Q: How does a small protein grip a surface that mixes aromatic rings and small nonpolar side chains with acidic and polar groups? The target is a CdiI immunity protein domain-containing protein from Pseudonocardiaceae.

Its sequence is: MTIEHPAELNAIIYALFSAPGLDREAAAGMVKSMLAGQYFLDRPAAYSRAIEQALAQPDPVTAALEPPFSETEVRKFLRLVHEELAKAKPWPATT

The starting minibinder, of 86 residues, is: NPLTKKERKEVIEIIIKELDKLNEELKKEGAFEGLNKSLIVVLMFETLVEILKELGVKNQEDKRIFFKVVSDKMIEYNAQVKRENQ

Modelled complex:
């Protein structure tokens, strides 16, 4: 996978390994975590960009890390996270 | 095969020990201030993956529990780093 923010995408995928499900409530919770900077330590813009790049390519986002959800489920979830991030604008500047 | 409660506790103790060691090395190197911060998260999880591989842990519910342990420790480490930088 040759995206601009590979560590950012992998941090998102690793968070799925302990997730009970990948619904919109889970996506909103992940965005809240991104804004709080507790687990997701980079700027929200970096995670938004990583998601956009992952969704723009046909290569499986799940191939390297093999989370316990299907490629279809994970891609749908990434779209939900991207939508919830957009709703949360304006995003805080990172330092 | 699922781990017993005792075995799960023993694995959690190994995970925490190795993560604490990695966290101390990253703090010593200034990584929370200098590295790509998402890479720190990835390094912690890659440490878990290697532990699970070495121990032969394959049960998905056991893995889910251990991944949650790492997530919780990351939050704890980040909070500790922020307090220390005050």
């Amino acid at each position: 996978m040759t995206i601009e923010h590979p560590a950012e995408l992998n941090a998102i995928i690793y968070a799925l390994f302990s997730a009970p499900g990948l619904d919109r409530e889970a996506a909103a919770g992940m965005v809240k975590s991104m804004l709080a900077g507790q687990y997701f330590l980079d700027r929200p813009a970096a995670y938004s960009r990583a998601i956009e790049q992952a969704l723009a390519q046909p290569d499986p986002v799940t191939a390297a890390l093999e989370p316990p959800f299907s490629e279809t489920e994970v891609r749908k979830f990434l779209r939900l996270v991207h939508e919830e991030l957009a709703k949360a604008k304006p995003w805080p500047a990172t330092t | 095969n699922p781990l017993t409660k005792k075995e799960r506790k023993e694995v959690i103790e190994i995970i925490i020990k190795e993560l604490d060691k990695l966290n101390e090395e990253l703090k010593k190197e200034g990584a929370f201030e200098g590295l790509n911060k998402s890479l720190i998260v990835v390094l912690m999880f890659e440490t878990l993956v290697e532990i699970l591989k070495e121990l032969g842990v394959k049960n998905q519910e056991d893995k889910r529990i251990f991944f949650k342990v790492v997530s919780d420790k990351m939050i704890e480490y980040n909070a500790q780093v922020k307090r220390e930088n005050q």

A: It has to cover the nonpolar patches while giving buried polar groups hydrogen-bond partners. Here the binder's second and third helices meet target residues including Tyr14, Phe17, Tyr39, Leu41 and Asp42. All the structures and binding changes are computational predictions, not observations.

Q: If Val42Ala were the only change to the starting binder, would binding remain the same?

A: No, it is predicted to decrease. Val42, in helix 2, rests against target Ala7 and Asn10, whereas alanine only grazes target Tyr14. Binder Met74 gains contact with target Tyr39, but that apparently cannot replace valine's branched bulk.

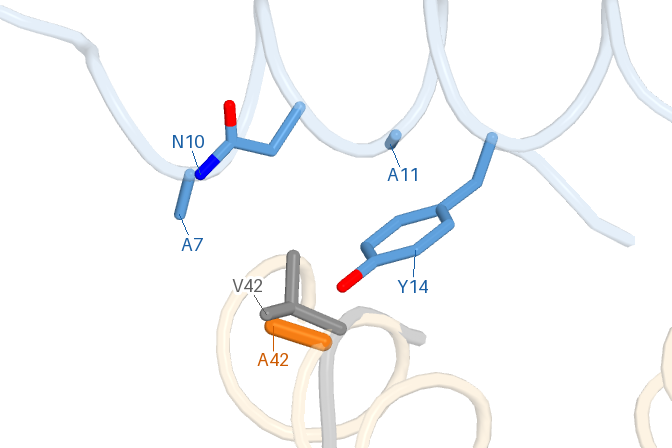
Val42Ala near target Ala7, Asn10 and Tyr14, with the old side chain gray, the new one orange and target residues blue. Each close-up shows one of several predicted models, with close polar atoms joined by dashes; the description keeps to bonds found in a majority of the models.

Q: Does Phe67Leu leave affinity intact?

A: No, predicted affinity drops sharply. Phe67, in helix 3, lies against target Tyr14 and Phe17. The leucine variant cannot be placed reliably, so its contacts are unknown, but this aromatic patch probably needs a broad ring.

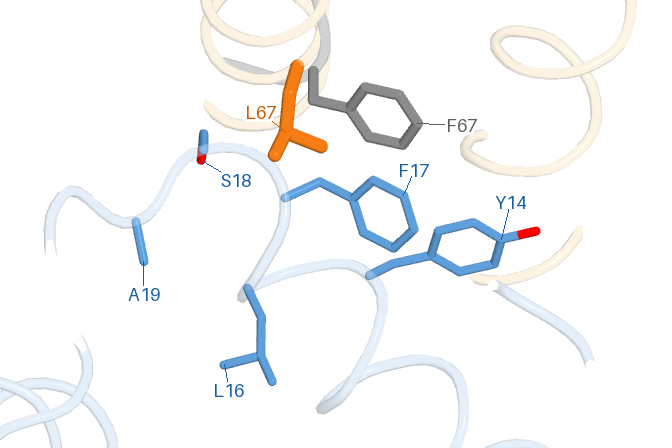
Phe67Leu, laid onto the earlier design's pose, near target Tyr14 and Phe17.

Q: If Ser71Glu were made, would binding suffer?

A: No, it is expected to hold steady. Serine in helix 3 hardly reaches target Ser18 and Tyr39, while glutamate hydrogen-bonds to the former and packs against the latter. Binder Ser38 loses its hydrogen bonds to target Asp42, perhaps cancelling the gain. The starting design remains the current lead.

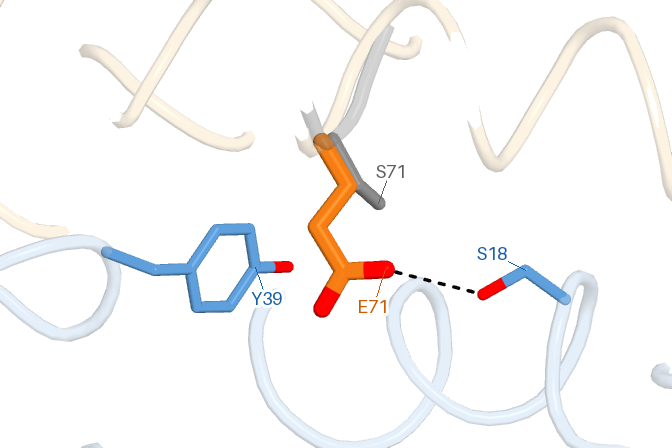
Ser71Glu beside target Ser18 and Tyr39.

Q: With Phe32Trp as the only difference, would binding stay the same?

A: No, it is predicted to increase. Phenylalanine in this loop has no lasting target contact, but the larger indole reaches target Leu41. That nonpolar cover seems to outweigh the lost contacts of binder Asn36, Val42 and Lys82 with target Glu8, Asn10 and Gly37, respectively. This becomes the current lead.

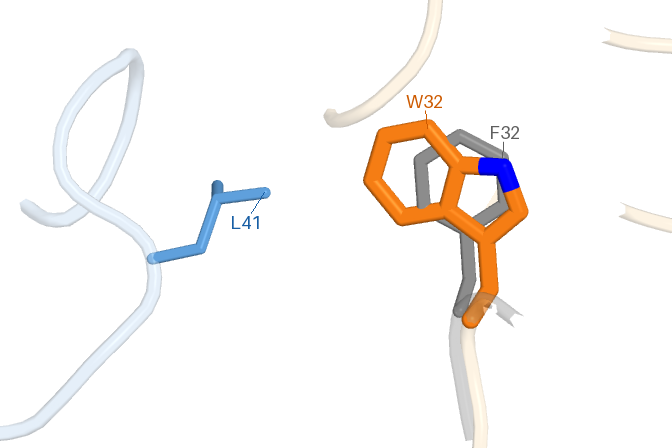
Phe32Trp beside target Leu41.

Q: Does Lys68Gln preserve that design's affinity?

A: No, computed affinity falls steeply. Lysine in helix 3 only brushes target Ser18, while glutamine packs against it and forms a hydrogen bond. Binder Asn36 and Val42 also regain their lost contacts. These gains don't explain the drop, though losing a positive charge near an acidic target might.

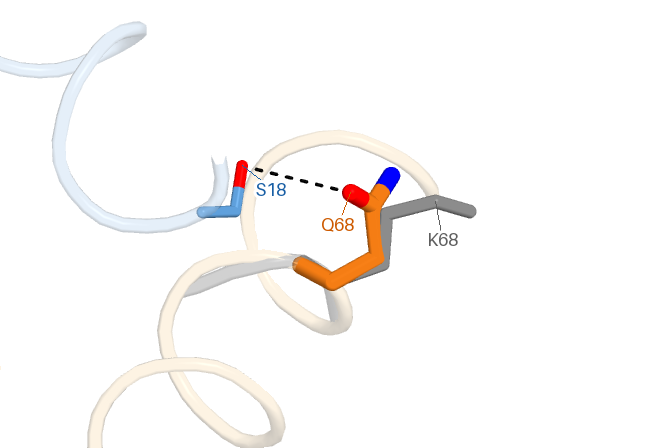
Lys68Gln beside target Ser18.

Q: Would binding suffer with Asn36Arg?

A: Yes, badly, in the prediction. This loop asparagine now sits at the fringe of target Ala7, Glu8 and Asp42. Arginine forms a salt bridge with that glutamate, but binder Asn78 loses its hydrogen bond to the backbone of target Gln38. The long side chain may shift how the binder sits.

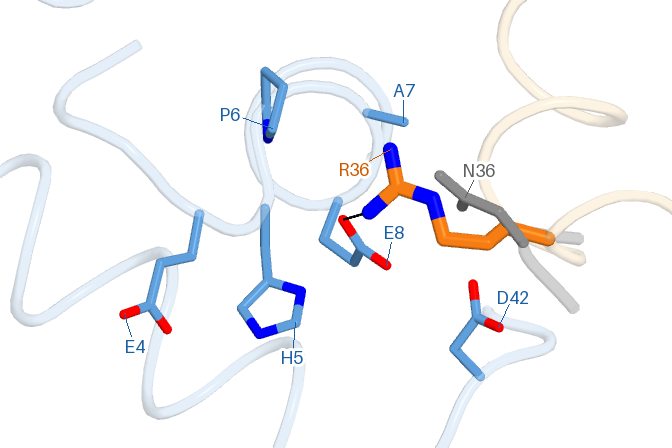
Asn36Arg near target Ala7, Glu8 and Asp42.

Q: If Ser38Ala were the only difference from the current lead, would binding remain the same?

A: No, a large decrease is predicted. Either residue in helix 2 fits against target Ala7 and Glu8, but serine also hydrogen-bonds to target Asp42 and Tyr47. Alanine loses those bonds and the backbone bond to Asp42, suggesting that the hydroxyl anchors this region.

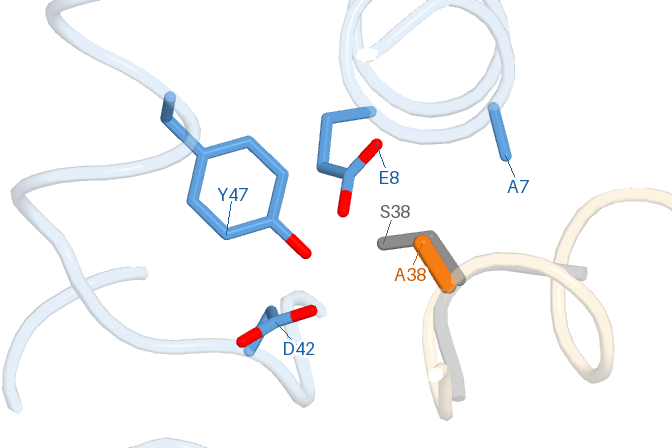
Ser38Ala among target Ala7, Glu8, Asp42 and Tyr47.

Q: Is affinity intact after Phe67Val?

A: No, modelled affinity drops a long way. The ring that meets target Tyr14 and Phe17 is gone, and no dependable bound arrangement emerges. As with leucine, a smaller aliphatic group seems a poor substitute.

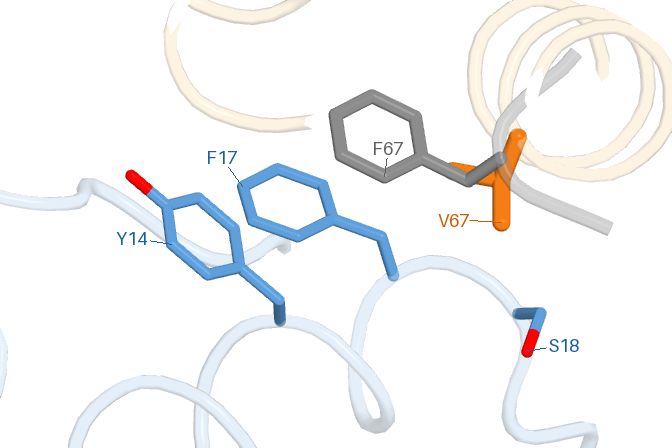
Phe67Val, laid onto the earlier design's pose, near target Tyr14 and Phe17.

Q: If Leu35Glu were made, would binding suffer?

A: No, predicted binding actually improves, and the mutation is carried forward. Both residues in this loop only skim target Asp42, so the contacts offer no explanation. Glutamate may simply suit a water-exposed position better.

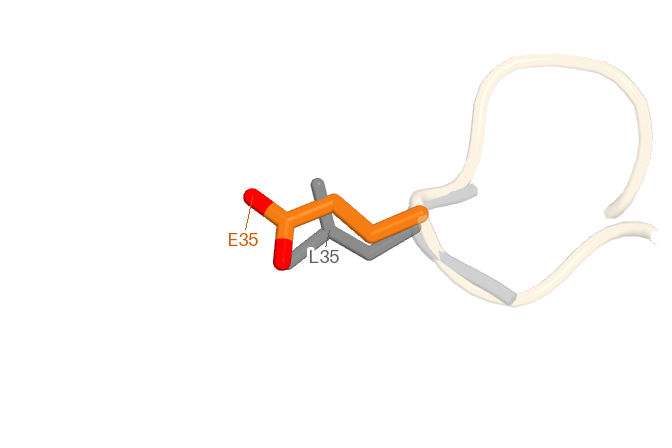
Leu35Glu, with no target residue close enough to be drawn.

Q: Would binding stay the same with Met74Ile/Ile75Val?

A: No, it is computed to increase, making this the current lead. In helix 3, Ile74 settles against target Tyr39, which methionine scarcely meets, and Val75 keeps isoleucine's contacts with target Gln38 and Tyr39. Binder Lys37 gains a backbone hydrogen bond to target Asp42, and binder Ile40 meets target Leu41. The fit may be closer, but this step cannot credit either mutation alone.

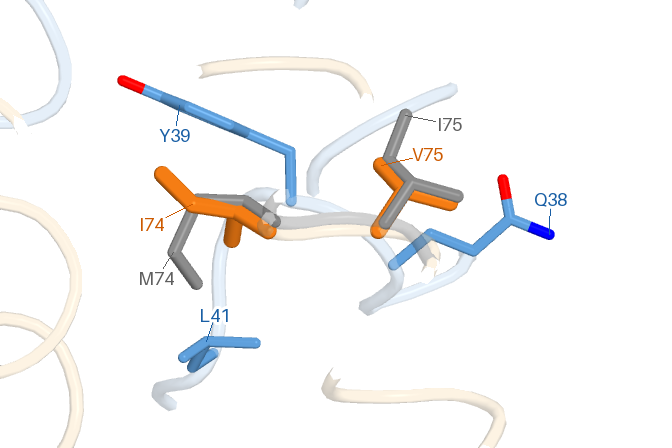
Met74Ile/Ile75Val beside target Gln38, Tyr39 and Leu41.

Q: Does Arg64Ser leave affinity intact?

A: Yes, predicted affinity is intact. Arginine in helix 3 leans on target Ser18, which serine hardly reaches, and binder Ile40 slips off target Leu41. Neither contact appears essential, and the current lead stays.

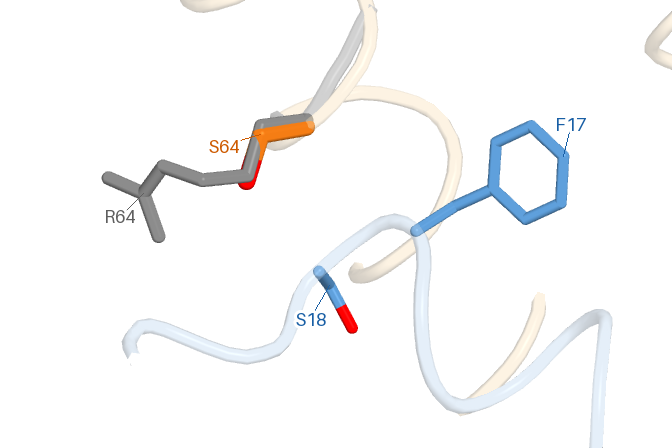
Arg64Ser near target Phe17 and Ser18.

Q: Would Asn36His make binding suffer?

A: No, it is expected to hold steady, so asparagine stays. Its glancing contacts give way to a hydrogen bond from histidine's backbone to target Asp42. This loop position seems to accommodate histidine more easily than the longer, charged arginine.

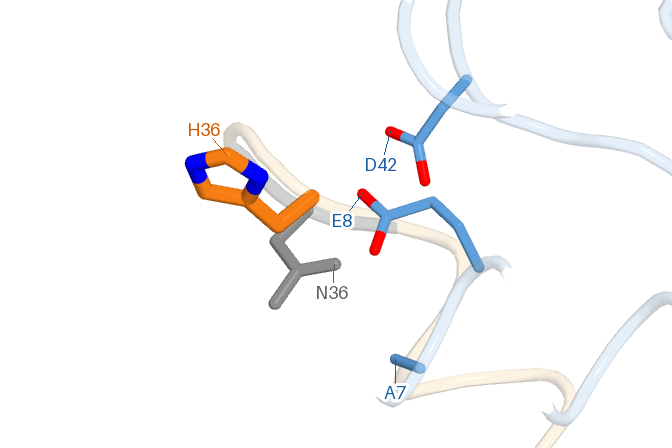
Asn36His near target Ala7, Glu8 and Asp42.

Q: If Lys37Phe were the only difference, would binding remain the same?

A: No, predicted binding decreases. Phenylalanine in helix 2 retains lysine's packing against target Leu41 and backbone bond to target Asp42. It also presses against that aspartate, while binder Ile40 loses target Leu41. A carboxylate probably prefers a positive neighbour to a nonpolar ring.

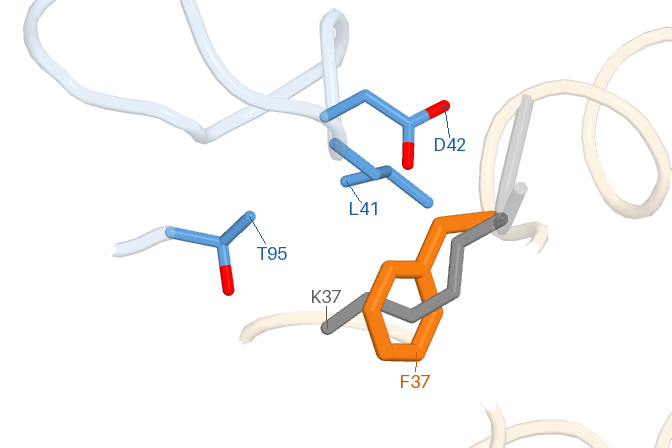
Lys37Phe beside target Leu41 and Asp42.

Q: Does Val49Lys preserve affinity?

A: Yes, computed affinity is about the same, and valine is retained. It makes no consistent target contact from helix 2, whereas lysine lies along target Tyr14 and hydrogen-bonds to it. Binder Glu46 bonds to that tyrosine too, but such bonds may merely replace ones to water.

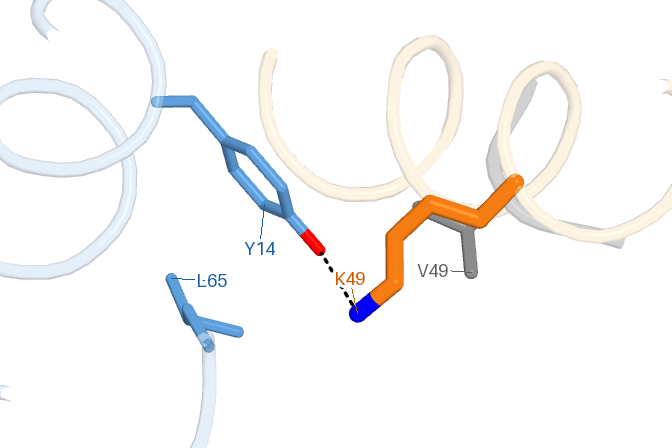
Val49Lys near target Tyr14 and Leu65.

Q: If Ser71Lys were made, would binding suffer?

A: No, it holds steady in the prediction. Serine now packs against target Tyr39, and lysine does likewise, though binder Ile40 loses target Leu41. Neither charge tried here shows an advantage, so serine stays.

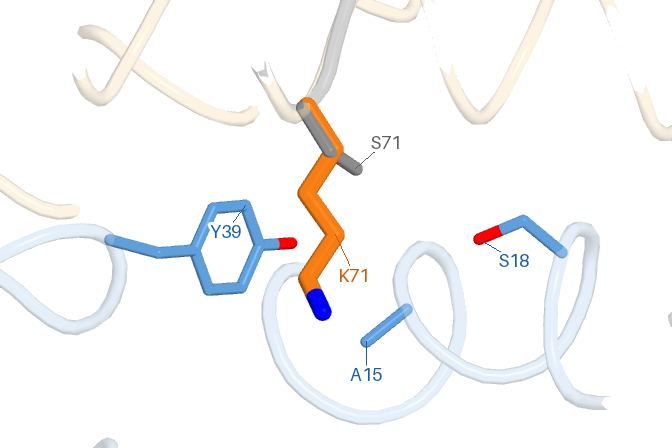
Ser71Lys near target Ala15, Ser18 and Tyr39.

Q: With Lys82Leu alone, would binding stay the same?

A: Yes, it is predicted to, and the current lead stands. Lysine, late in helix 3, just grazes target Ala36 and Gly37, and leucine finds no stable partner. Binder Ile40 again loses target Leu41. This position seems peripheral.

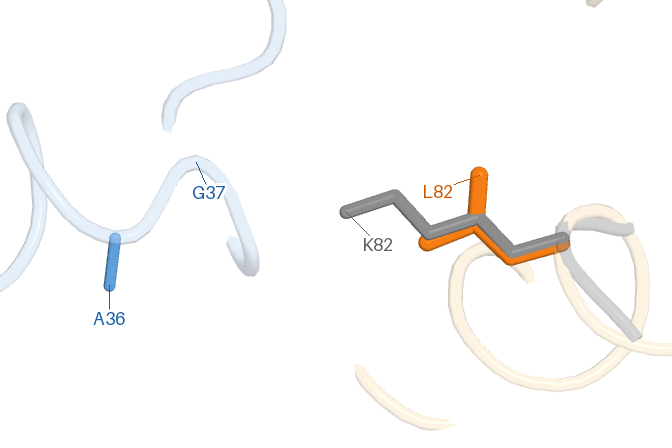
Lys82Leu near target Ala36 and Gly37.

Q: Does Arg64Met leave affinity intact?

A: Yes, modelled affinity is intact. Methionine rests on target Ser18 as arginine does. Together with the serine variant, this suggests the charge is dispensable, although arginine is kept.

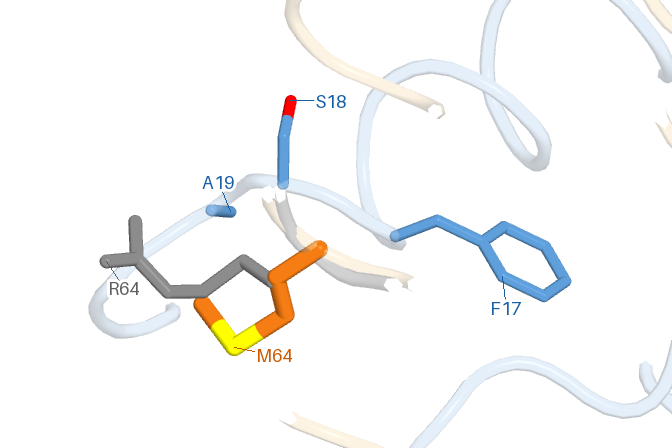
Arg64Met near target Phe17, Ser18 and Ala19.

Q: Would binding suffer with Pro2Lys/Phe45Tyr?

A: No, it is expected to hold steady, and the pair is not adopted. Neither residue at loop position 2 engages the target. In helix 2, Tyr45 meets target Tyr14 and Tyr39 like phenylalanine, presumably because the ring is preserved. Binder Ile40 loses target Leu41 in this step too.

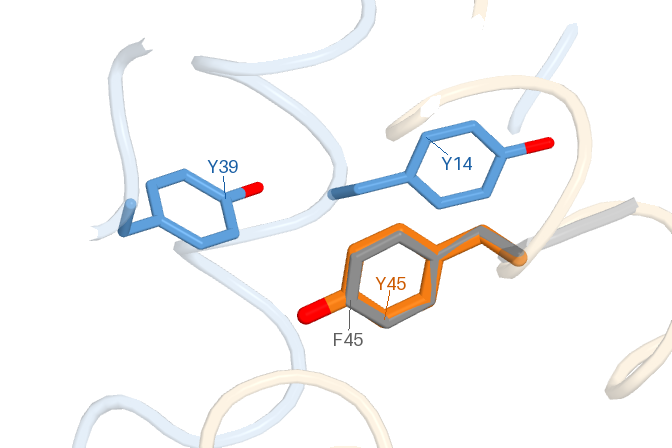
Phe45Tyr beside target Tyr14 and Tyr39.

Q: Which design ranks highest overall?

A: The one carrying Phe32Trp/Leu35Glu/Met74Ile/Ile75Val, with a confidently modelled interface and far better predicted binding than the start.

Its sequence is: NPLTKKERKEVIEIIIKELDKLNEELKKEGAWEGENKSLIVVLMFETLVEILKELGVKNQEDKRIFFKVVSDKIVEYNAQVKRENQ

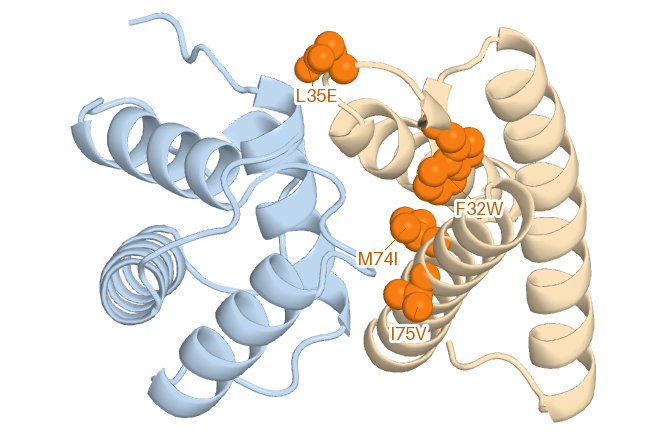
The whole final complex, with the target pale blue, the binder pale orange and side chains that differ from the start as orange spheres.

Q: What does this target want from a binder?

A: The predictions favor an aromatic ring at binder position 67 against target Tyr14 and Phe17, and a serine hydroxyl at 38 for target Asp42 and Tyr47. Around these, they favor nonpolar packing: binder Trp32 on target Leu41, binder Val42 on target Ala7, and the binder's Ile74 and Val75 together on target Tyr39, which the ring at binder position 45 also covers. They also prefer lysine at binder positions 37 and 68 and glutamate at 35, for less certain reasons.

They argue against shrinking binder residues 42 or 67, removing the hydroxyl at 38, or placing arginine at 36, phenylalanine at 37 or glutamine at 68. Binder positions 49, 64, 71 and 82 tolerate the changes tried, and an added hydrogen bond or salt bridge does not by itself promise better predicted binding.